Changing a minibinder against a cupin family protein

The target was a quercetin dioxygenase-like cupin family protein from Actinomycetes.

Target sequence: MTSRSATGTGPAGRTAREADEARVLCDTRALAESPPLPGGVLWKLAESGRQLDANVVRLAPGDRITAHTETQLDVMLLVVSGDGVLGAGPADEPRPLTEGALAWLPHGAPRSITAGETGLTYVTVHPRRPGMRIGTRPGT

Starting binder sequence: VYRADDDDNLNLGPGDIVTFDDGTEIPVSSGTIKAKKNAEIEFSPIEETDEYIDARAEMYYEDDDGRFRIEDFTFPIEKE

Computed backbone of the complex, before any changes:
Amino acid sequence: MTSRSATGTGPAGRTAREADEARVLCDTRALAESPPLPGGVLWKLAESGRQLDANVVRLAPGDRITAHTETQLDVMLLVVSGDGVLGAGPADEPRPLTEGALAWLPHGAPRSITAGETGLTYVTVHPRRPGMRIGTRPGT
Amino acid sequence: VYRADDDDNLNLGPGDIVTFDDGTEIPVSSGTIKAKKNAEIEFSPIEETDEYIDARAEMYYEDDDGRFRIEDFTFPIEKE
């Protein structure tokens, strides 16, 4: 944006200010168009102090995320490019996912995602999951 | 992020440690985690009791056909 004098002047210095400053993180449309990325996590929010998790994901044409339920976290999903179908629980009709669609995926609601013939690239945002690391000893 | 070497389960046992984001370390006695060759796996706790950690894994890998896959599954870890 326009506030470009972000280099720090306080005791916490540049490092703290850089970590906490508003900035553009990526261009999701450019990510979606970058060949030869067939599928994958194209980008992930990695800020150490973040309160949100965010991912840019591409599904290859015809791929799906099978029905699952997130029990703890509400998720918002924004379609960046491509096409697909959002499947809901048994009582709900499948919904088209088209470029620009903003989907609400509340905790406890089963859902699936199927990418169309052009693939599907989307952004998800949700509250930060608590992380954990598993340390295995050499030879175990 | 754990990076798997082979299409074998990762088996936890004595000497292995779970570390949470706040730095808390939990020694563990057992756990079996599905893995795919060259996968990257991210772990999150779902529920913790005195006896175990119920955990979530999100595994990202490229299958034999070169297609990107995401698998999301849960597994228990027994505490020491």
């Amino acid at each position: 944006m326009t506030s470009r004098s972000a280099t720090g002047t306080g005791p916490a210095g540049r490092t703290a200010r850089e970590a906490d400053e508003a900035r553009v993180l990526c261009d999701t449309r450019a990510l979606a168009e970058s060949p030869p990325l067939p599928g994958g996590v194209l980008w992930k929010l990695a800020e150490s102090g973040r309160q949100l998790d965010a991912n840019v994901v591409r599904l290859a044409p015809g791929d799906r995320i099978t029905a699952h339920t997130e029990t703890q976290l509400d998720v918002m999903l924004l379609v960046v490019s491509g096409d697909g179908v959002l499947g809901a629980g048994p009582a709900d009709e499948p919904r088209p996912l088209t470029e620009g669609a903003l989907a609400w995926l509340p905790h406890g609601a089963p859902r699936s995602i199927t990418a169309g013939e052009t693939g599907l690239t989307y952004v998800t945002v949700h509250p930060r999951r608590p992380g954990m690391r598993i340390g295995t000893r050499p030879g175990t | 992020v754990y990076r798997a070497d082979d299409d074998d389960n990762l088996n936890l046992g004595p000497g292995d440690i779970v570390t949470f984001d706040d730095g808390t370390e939990i020694p563990v006695s057992s756990g079996t985690i599905k893995a795919k060759k060259n996968a990257e796996i991210e772990f999150s706790p779902i529920e913790e009791t005195d006896e175990y950690i119920d955990a979530r894994a999100e595994m990202y890998y490229e299958d034999d056909d070169g297609r990107f896959r995401i698998e999301d599954f849960t597994f228990p870890i027994e505490k020491e």

The structures here were all modelled, so every effect on binding is a prediction rather than a measurement.

We began with R56Y. The binder's Arg56, on a strand, lay against the target's Arg129 despite their shared positive charge. Predicted affinity was far lower than for the starting design, which remained the incumbent. The variant had no reliable placement on the target, so we could not trace the loss, but relieving an apparent repulsion was evidently not enough.

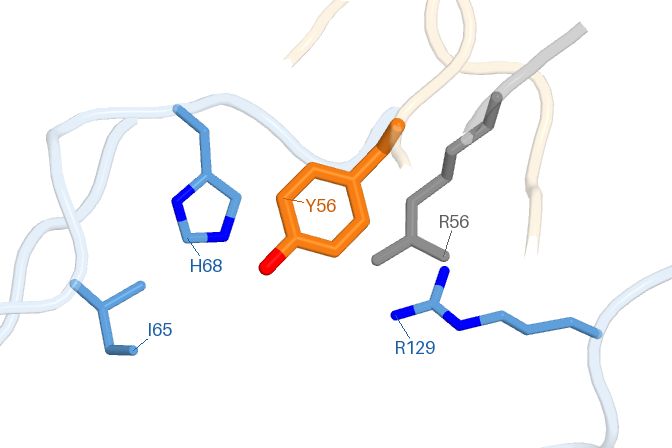
R56Y is shown near the target's Ile65, His68 and Arg129, with the old side chain gray, the new one orange and target residues blue. Only one of the repeated predictions is pictured each time, with dashes for its possible hydrogen bonds; the text follows the consensus of the predictions, so the two can differ.

Next came L12F/D16E/R69K, all on binder strands. Leu12 rested on the target's Ile134, Asp16 on its Thr136, and Arg69 only grazed its Asp63. The combination was predicted to destabilize the complex severely and was dropped. No dependable binding arrangement emerged. Phenylalanine may have been too bulky beside Ile134, but no single change could be blamed.

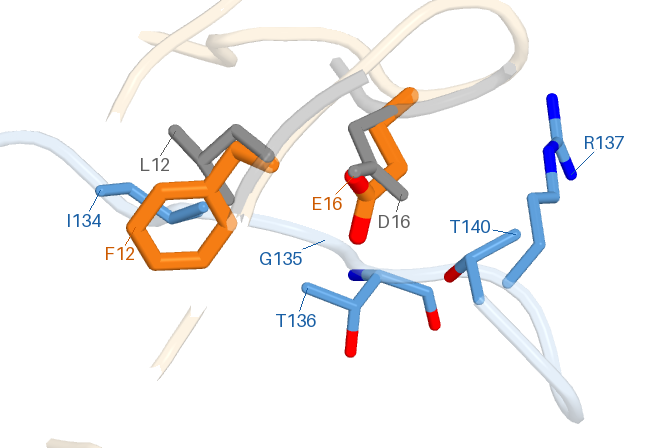
L12F and D16E are overlaid on the earlier pose, beside target residues Ile134 through Arg137 and Thr140.

D16T/R67Q replaced that same aspartate along with the binder's Arg67, which formed a salt bridge to the target's Asp63 and a hydrogen bond to its Pro61 backbone. Predicted affinity was essentially unchanged, and we kept the incumbent. Thr16 only brushed target residues 134 to 136, and Gln67 hardly reached Asp63. The original contacts seemed dispensable, unless the two changes offset each other.

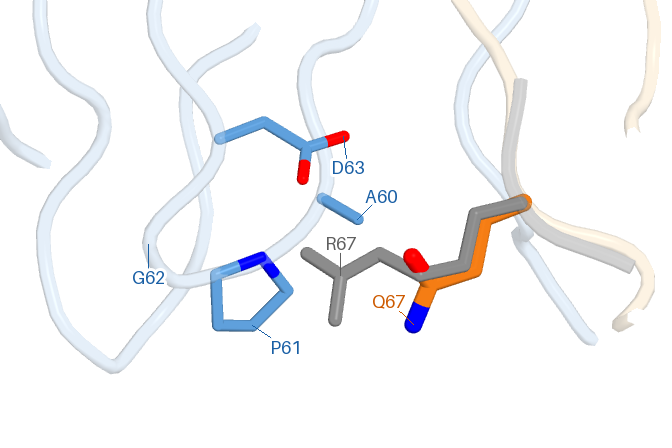
R67Q is shown with the target's Ala60, Pro61, Gly62 and Asp63.

In F68L, the residue replaced was a binder phenylalanine lying over the target's Gly39 and Gly40. This variant was predicted to bind much worse and was set aside. The model could not position it with confidence. Glycines leave the backbone exposed, and a flat aromatic ring probably covers such a surface better than a branched leucine does.

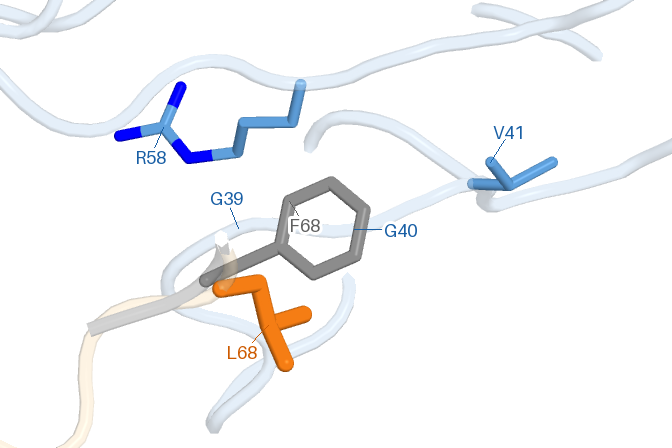
F68L is overlaid on the earlier pose, near the target's Gly39, Gly40, Val41 and Arg58.

Further along that binder strand, D72P replaced an aspartate with no lasting contact with the target. The change was predicted to stabilize the complex, and this variant became the incumbent. Pro72 settled against the target's Ile65 and His68, although the binder's Glu42 lost its salt bridge to the target's Lys44. A compact nonpolar ring plausibly suited this patch better than a carboxylate, and it may also have stiffened the backbone.

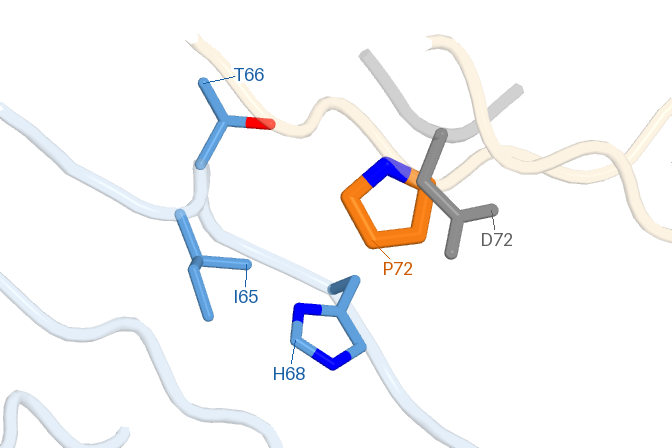
D72P is shown with the target's Ile65, Thr66 and His68.

With Pro72 in place, we came to R56E. The binder's Arg56 still lay against the target's Arg129, and now also formed a salt bridge with its Glu70. Reversing the charge was predicted to diminish binding sharply, so arginine stayed. Glu56 did pair with Arg129, but it brought a negative charge close to Glu70. Since tyrosine had also fared badly, the site seemed to favor a long, positive side chain able to reach Glu70 while lying along Arg129.

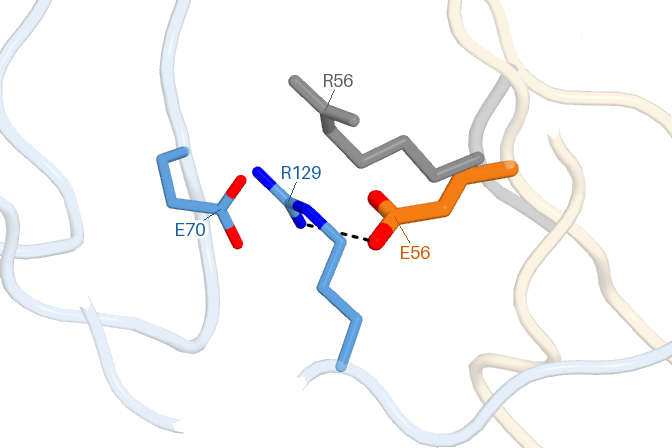
R56E is shown with the target's Glu70 and Arg129.

F43H altered a binder strand residue that hydrogen-bonded to the target's Met132, backbone to backbone, and pressed its ring against Met132 and Ile134. Predicted affinity fell far below the incumbent's, and the change was discarded. There was no trustworthy pose to inspect. Histidine can make the same backbone bond, so its smaller, more polar ring was probably a poor partner for those hydrophobic side chains.

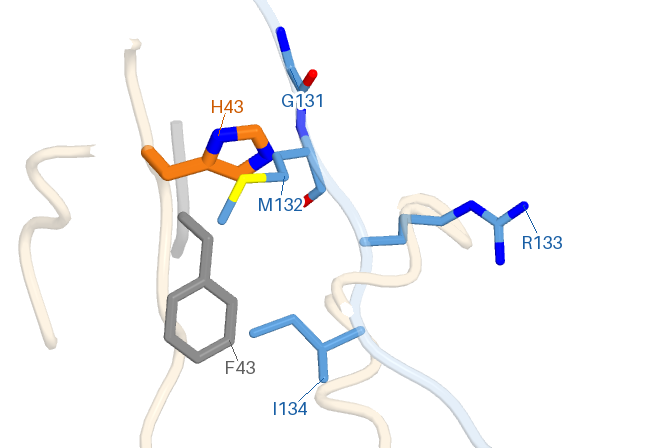
F43H is overlaid on the earlier pose, beside the target's Gly131, Met132, Arg133 and Ile134.

Then came D21K/A55L/E80L. Asp21, in a binder loop, touched the target's Gly131 and hydrogen-bonded to its backbone. Ala55 had touched the target's Met132 in the starting design, while the terminal Glu80 had no steady partner. This variant was predicted to bind far worse and went no further. Its placement was uncertain. Lysine might have been repelled by nearby target arginines, or leucine might have crowded Met132, but the effects could not be separated.

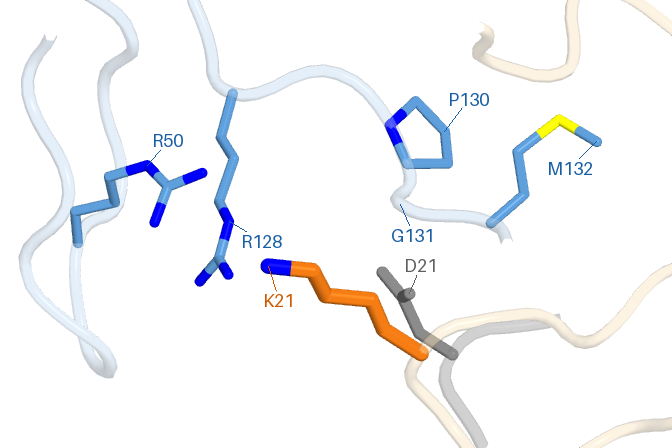
D21K is shown with the target's Arg50, Arg128, Pro130, Gly131 and Met132.

V18D/D21V/R69Q changed the binder's Asp21 again, plus Val18, which sat on the target's Met132. It also replaced Arg69, which in this incumbent paired with the target's Asp63, bonded to its Gly62 backbone and leaned on its Arg64. The set was predicted to destabilize the complex greatly and was not kept. Again no convincing pose appeared. A charge against methionine and a lost side-chain hydrogen bond at position 21 were both plausible costs, neither tested alone.

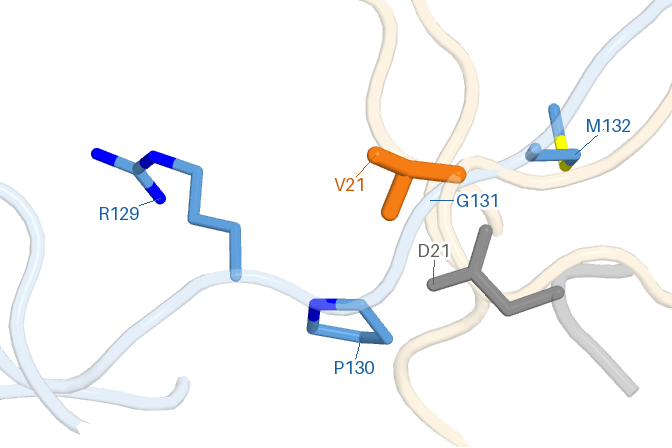
D21V is overlaid on the earlier pose, near the target's Arg129, Pro130, Gly131 and Met132.

P72A exchanged the binder proline that rested on the target's Ile65 and His68. Predicted affinity was lower, and proline was retained. Ala72 made no persistent contact, and a backbone bond gained between the binder's Asp21 and the target's Gly131 did not compensate. This suggested that proline had contributed through its ring, beyond simply removing aspartate's charge.

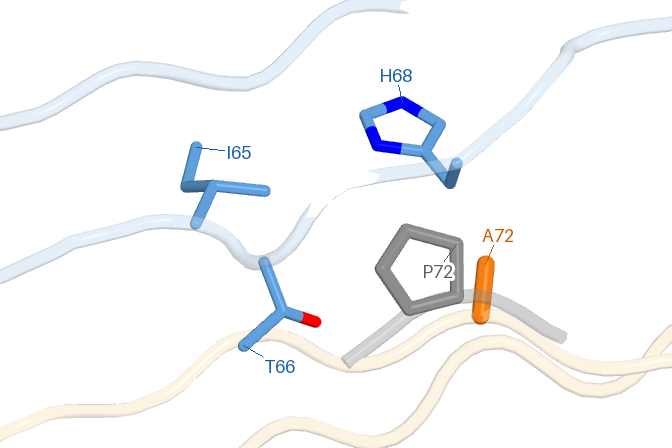
P72A is shown with the target's Ile65, Thr66 and His68.

P27F/R56E combined the charge reversal at the binder's Arg56, neighbor to the target's Glu70 and Arg129, with replacement of Pro27, which touched the target's Arg137. The pair was predicted to diminish binding heavily, leaving the incumbent in place. The model offered no reliable arrangement. R56E had been damaging alone and could account for this, so we learned little about Phe27.

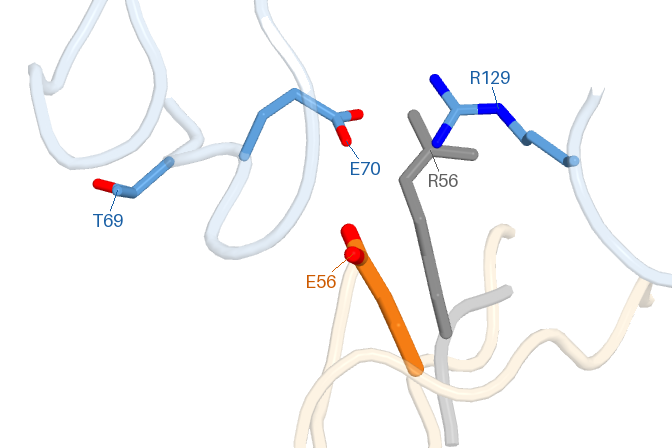
R56E is overlaid on the earlier pose, with the target's Thr69, Glu70 and Arg129.

G15E put a side chain on a binder loop glycine whose backbone hydrogen-bonded to that of the target's Arg137. It was predicted to boost binding and was carried forward. Glu15 kept the backbone bond. Elsewhere, the binder's Asp21 regained its backbone bond to the target's Gly131, and its Glu42 paired again with the target's Lys44. Negative charge may have suited this arginine-rich stretch of the target, but Glu15 formed no salt bridge, and its own contacts did not explain the gain.

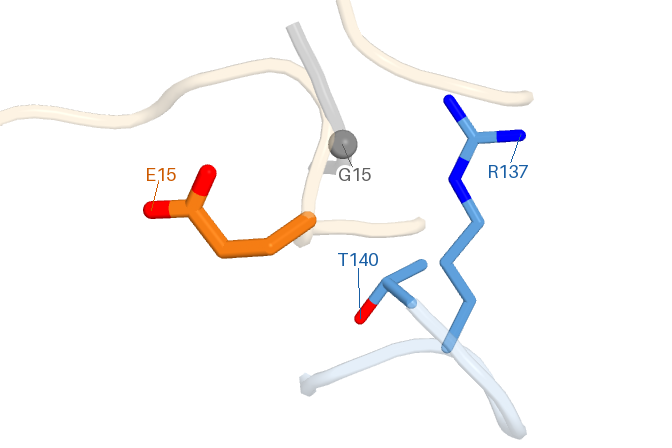
G15E is shown with the target's Arg137 and Thr140.

On that background we examined I17Y/D21E/R67K. The binder's Ile17 paired with the target's Gly135 backbone and touched its Arg137. Asp21 held the target's Gly131, and Arg67 by now only skimmed target residues 61 to 63. Predicted affinity was higher, and all three changes entered the incumbent.

Tyr17 kept the backbone bond and spread across the target's Gly135, Thr136 and Arg137. Glu21 preserved the Gly131 bonds and reached the target's Arg128 to form a salt bridge, while Lys67 remained marginal. The binder's Phe68 also gained a backbone bond to the target's Arg64, though its Pro14 and Glu80 lost their links to Arg137. The broader ring and longer acid were both plausible contributors, but neither was isolated.

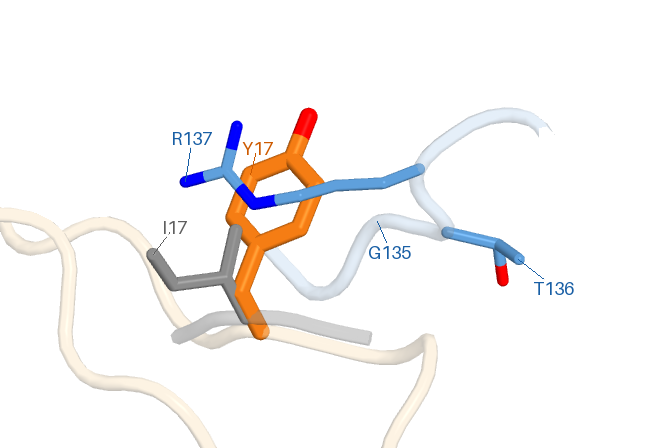
I17Y is shown with the target's Gly135, Thr136 and Arg137.

R3Y/F75L involved two binder strand residues with little direct contact: Arg3 had no regular partner, and Phe75 just reached the target's Ile134. The variant was predicted to bind worse and was dropped. Neither new residue engaged the target steadily, and the binder's Pro72 slipped off the target's Ile65. Phe75 may have supported the surrounding packing, although an effect of Tyr3 could not be excluded.

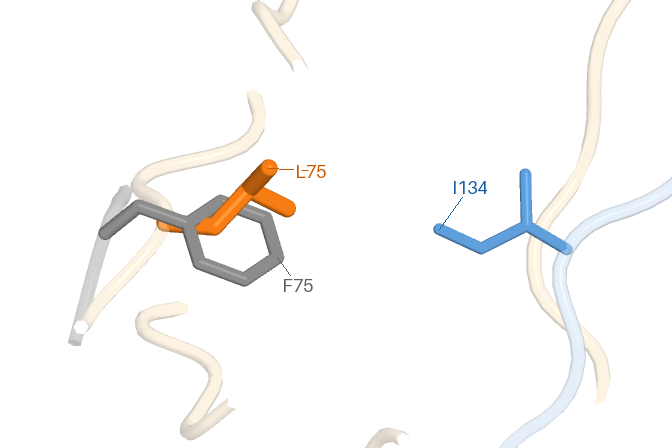
F75L is shown with the target's Ile134.

P45S replaced a binder proline nestled against the target's Pro130 and Met132. Predicted affinity was much lower, so the incumbent stood. Ser45 touched the target's Arg129 instead. The binder's Phe20 lost its contact with Met132, Phe43 lost its backbone bond to that residue, and Tyr60 left the target's Val41. The rigid, nonpolar proline had probably helped seat this whole region, which a small polar serine could not do.

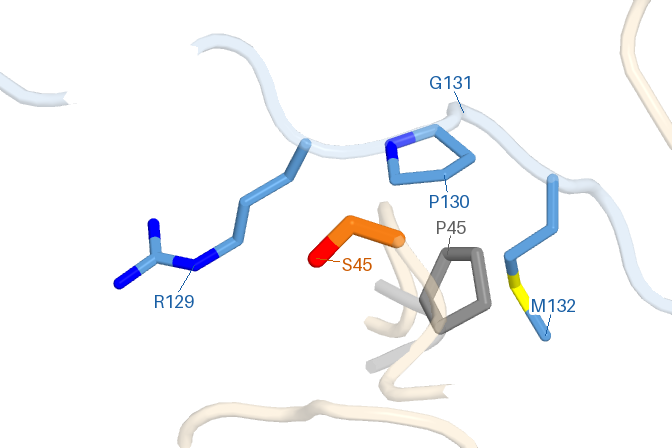
P45S is shown with the old binder overlaid on the new pose, beside the target's Arg129, Pro130, Gly131 and Met132.

In Y17W/R69V, the binder's Tyr17 had covered target residues 135 to 137. Its Arg69 had bonded to the target's Gly62 backbone while lying against the like-charged Arg64. The pair was predicted to stabilize the complex and became the incumbent.

Trp17 kept the Gly135 backbone bond and rested on Arg137, and Val69 touched Arg64 without the competing charge. The binder's Asp63 now formed a salt bridge with that arginine, and its Phe75 settled on the target's Ile134, although Tyr60 lost contact with the target's Val41. Tryptophan suits an arginine neighbor, and valine may have eased repulsion, but we could not divide the credit.

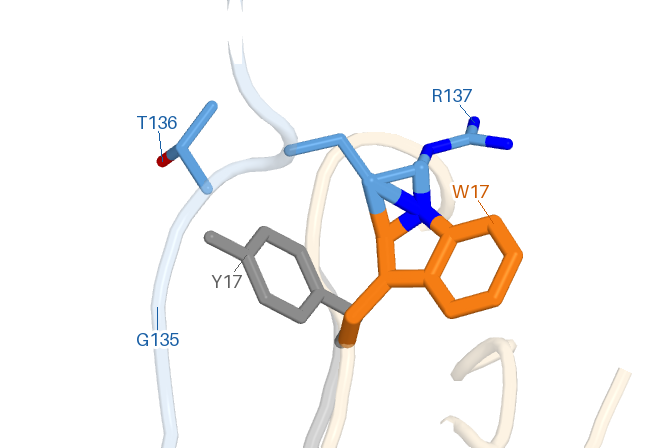
Y17W is shown with the target's Gly135, Thr136 and Arg137.

That variant was the best overall. It carried G15E/I17W/D21E/R67K/R69V/D72P, had a confidently modelled interface and was predicted to bind far better than the starting design.

Final binder sequence: VYRADDDDNLNLGPEDWVTFEDGTEIPVSSGTIKAKKNAEIEFSPIEETDEYIDARAEMYYEDDDGKFVIEPFTFPIEKE

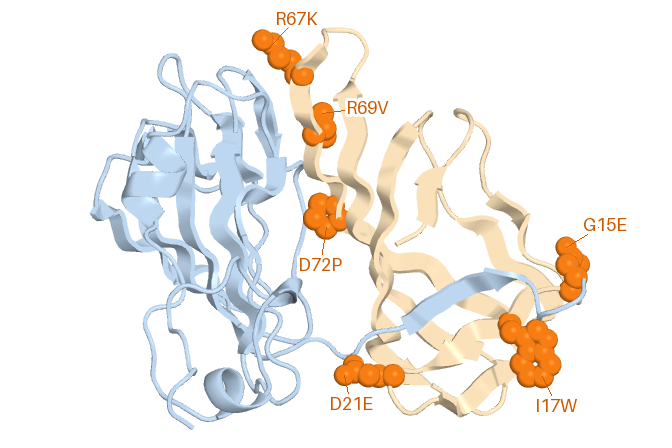
The final complex is shown with the target pale blue, the binder pale orange and the side chains that differ from the start as orange spheres.

So what did this target want? The predictions favored backbone pairing along two of its segments: binder residues 15, 17, 19, 21 and 43 with target residues 131 to 137, and binder residues 68 and 70 with target residues 63 to 66. They favored nonpolar cover for the target's Met132 and Ile134, especially from the binder's Phe43 and Pro45, alongside Leu12, Val18, Phe20 and Phe75. They also favored the binder's Phe68 over the target's Gly39 and Gly40, Pro72 against its Ile65 and His68, and Arg56 within reach of its Glu70.

Glutamate at binder position 15 helped on its own. With less certainty, because they arrived with other changes, the predictions favored an aromatic ring at 17 against the target's Arg137, glutamate at 21 toward its Arg128, and valine at 69 beside its Arg64. Binder positions 16 and 67 appeared more tolerant. The models argued against polar replacements at 43 or 45, trading away the rings at 68 or 72, and replacing Arg56 merely because another arginine sat nearby.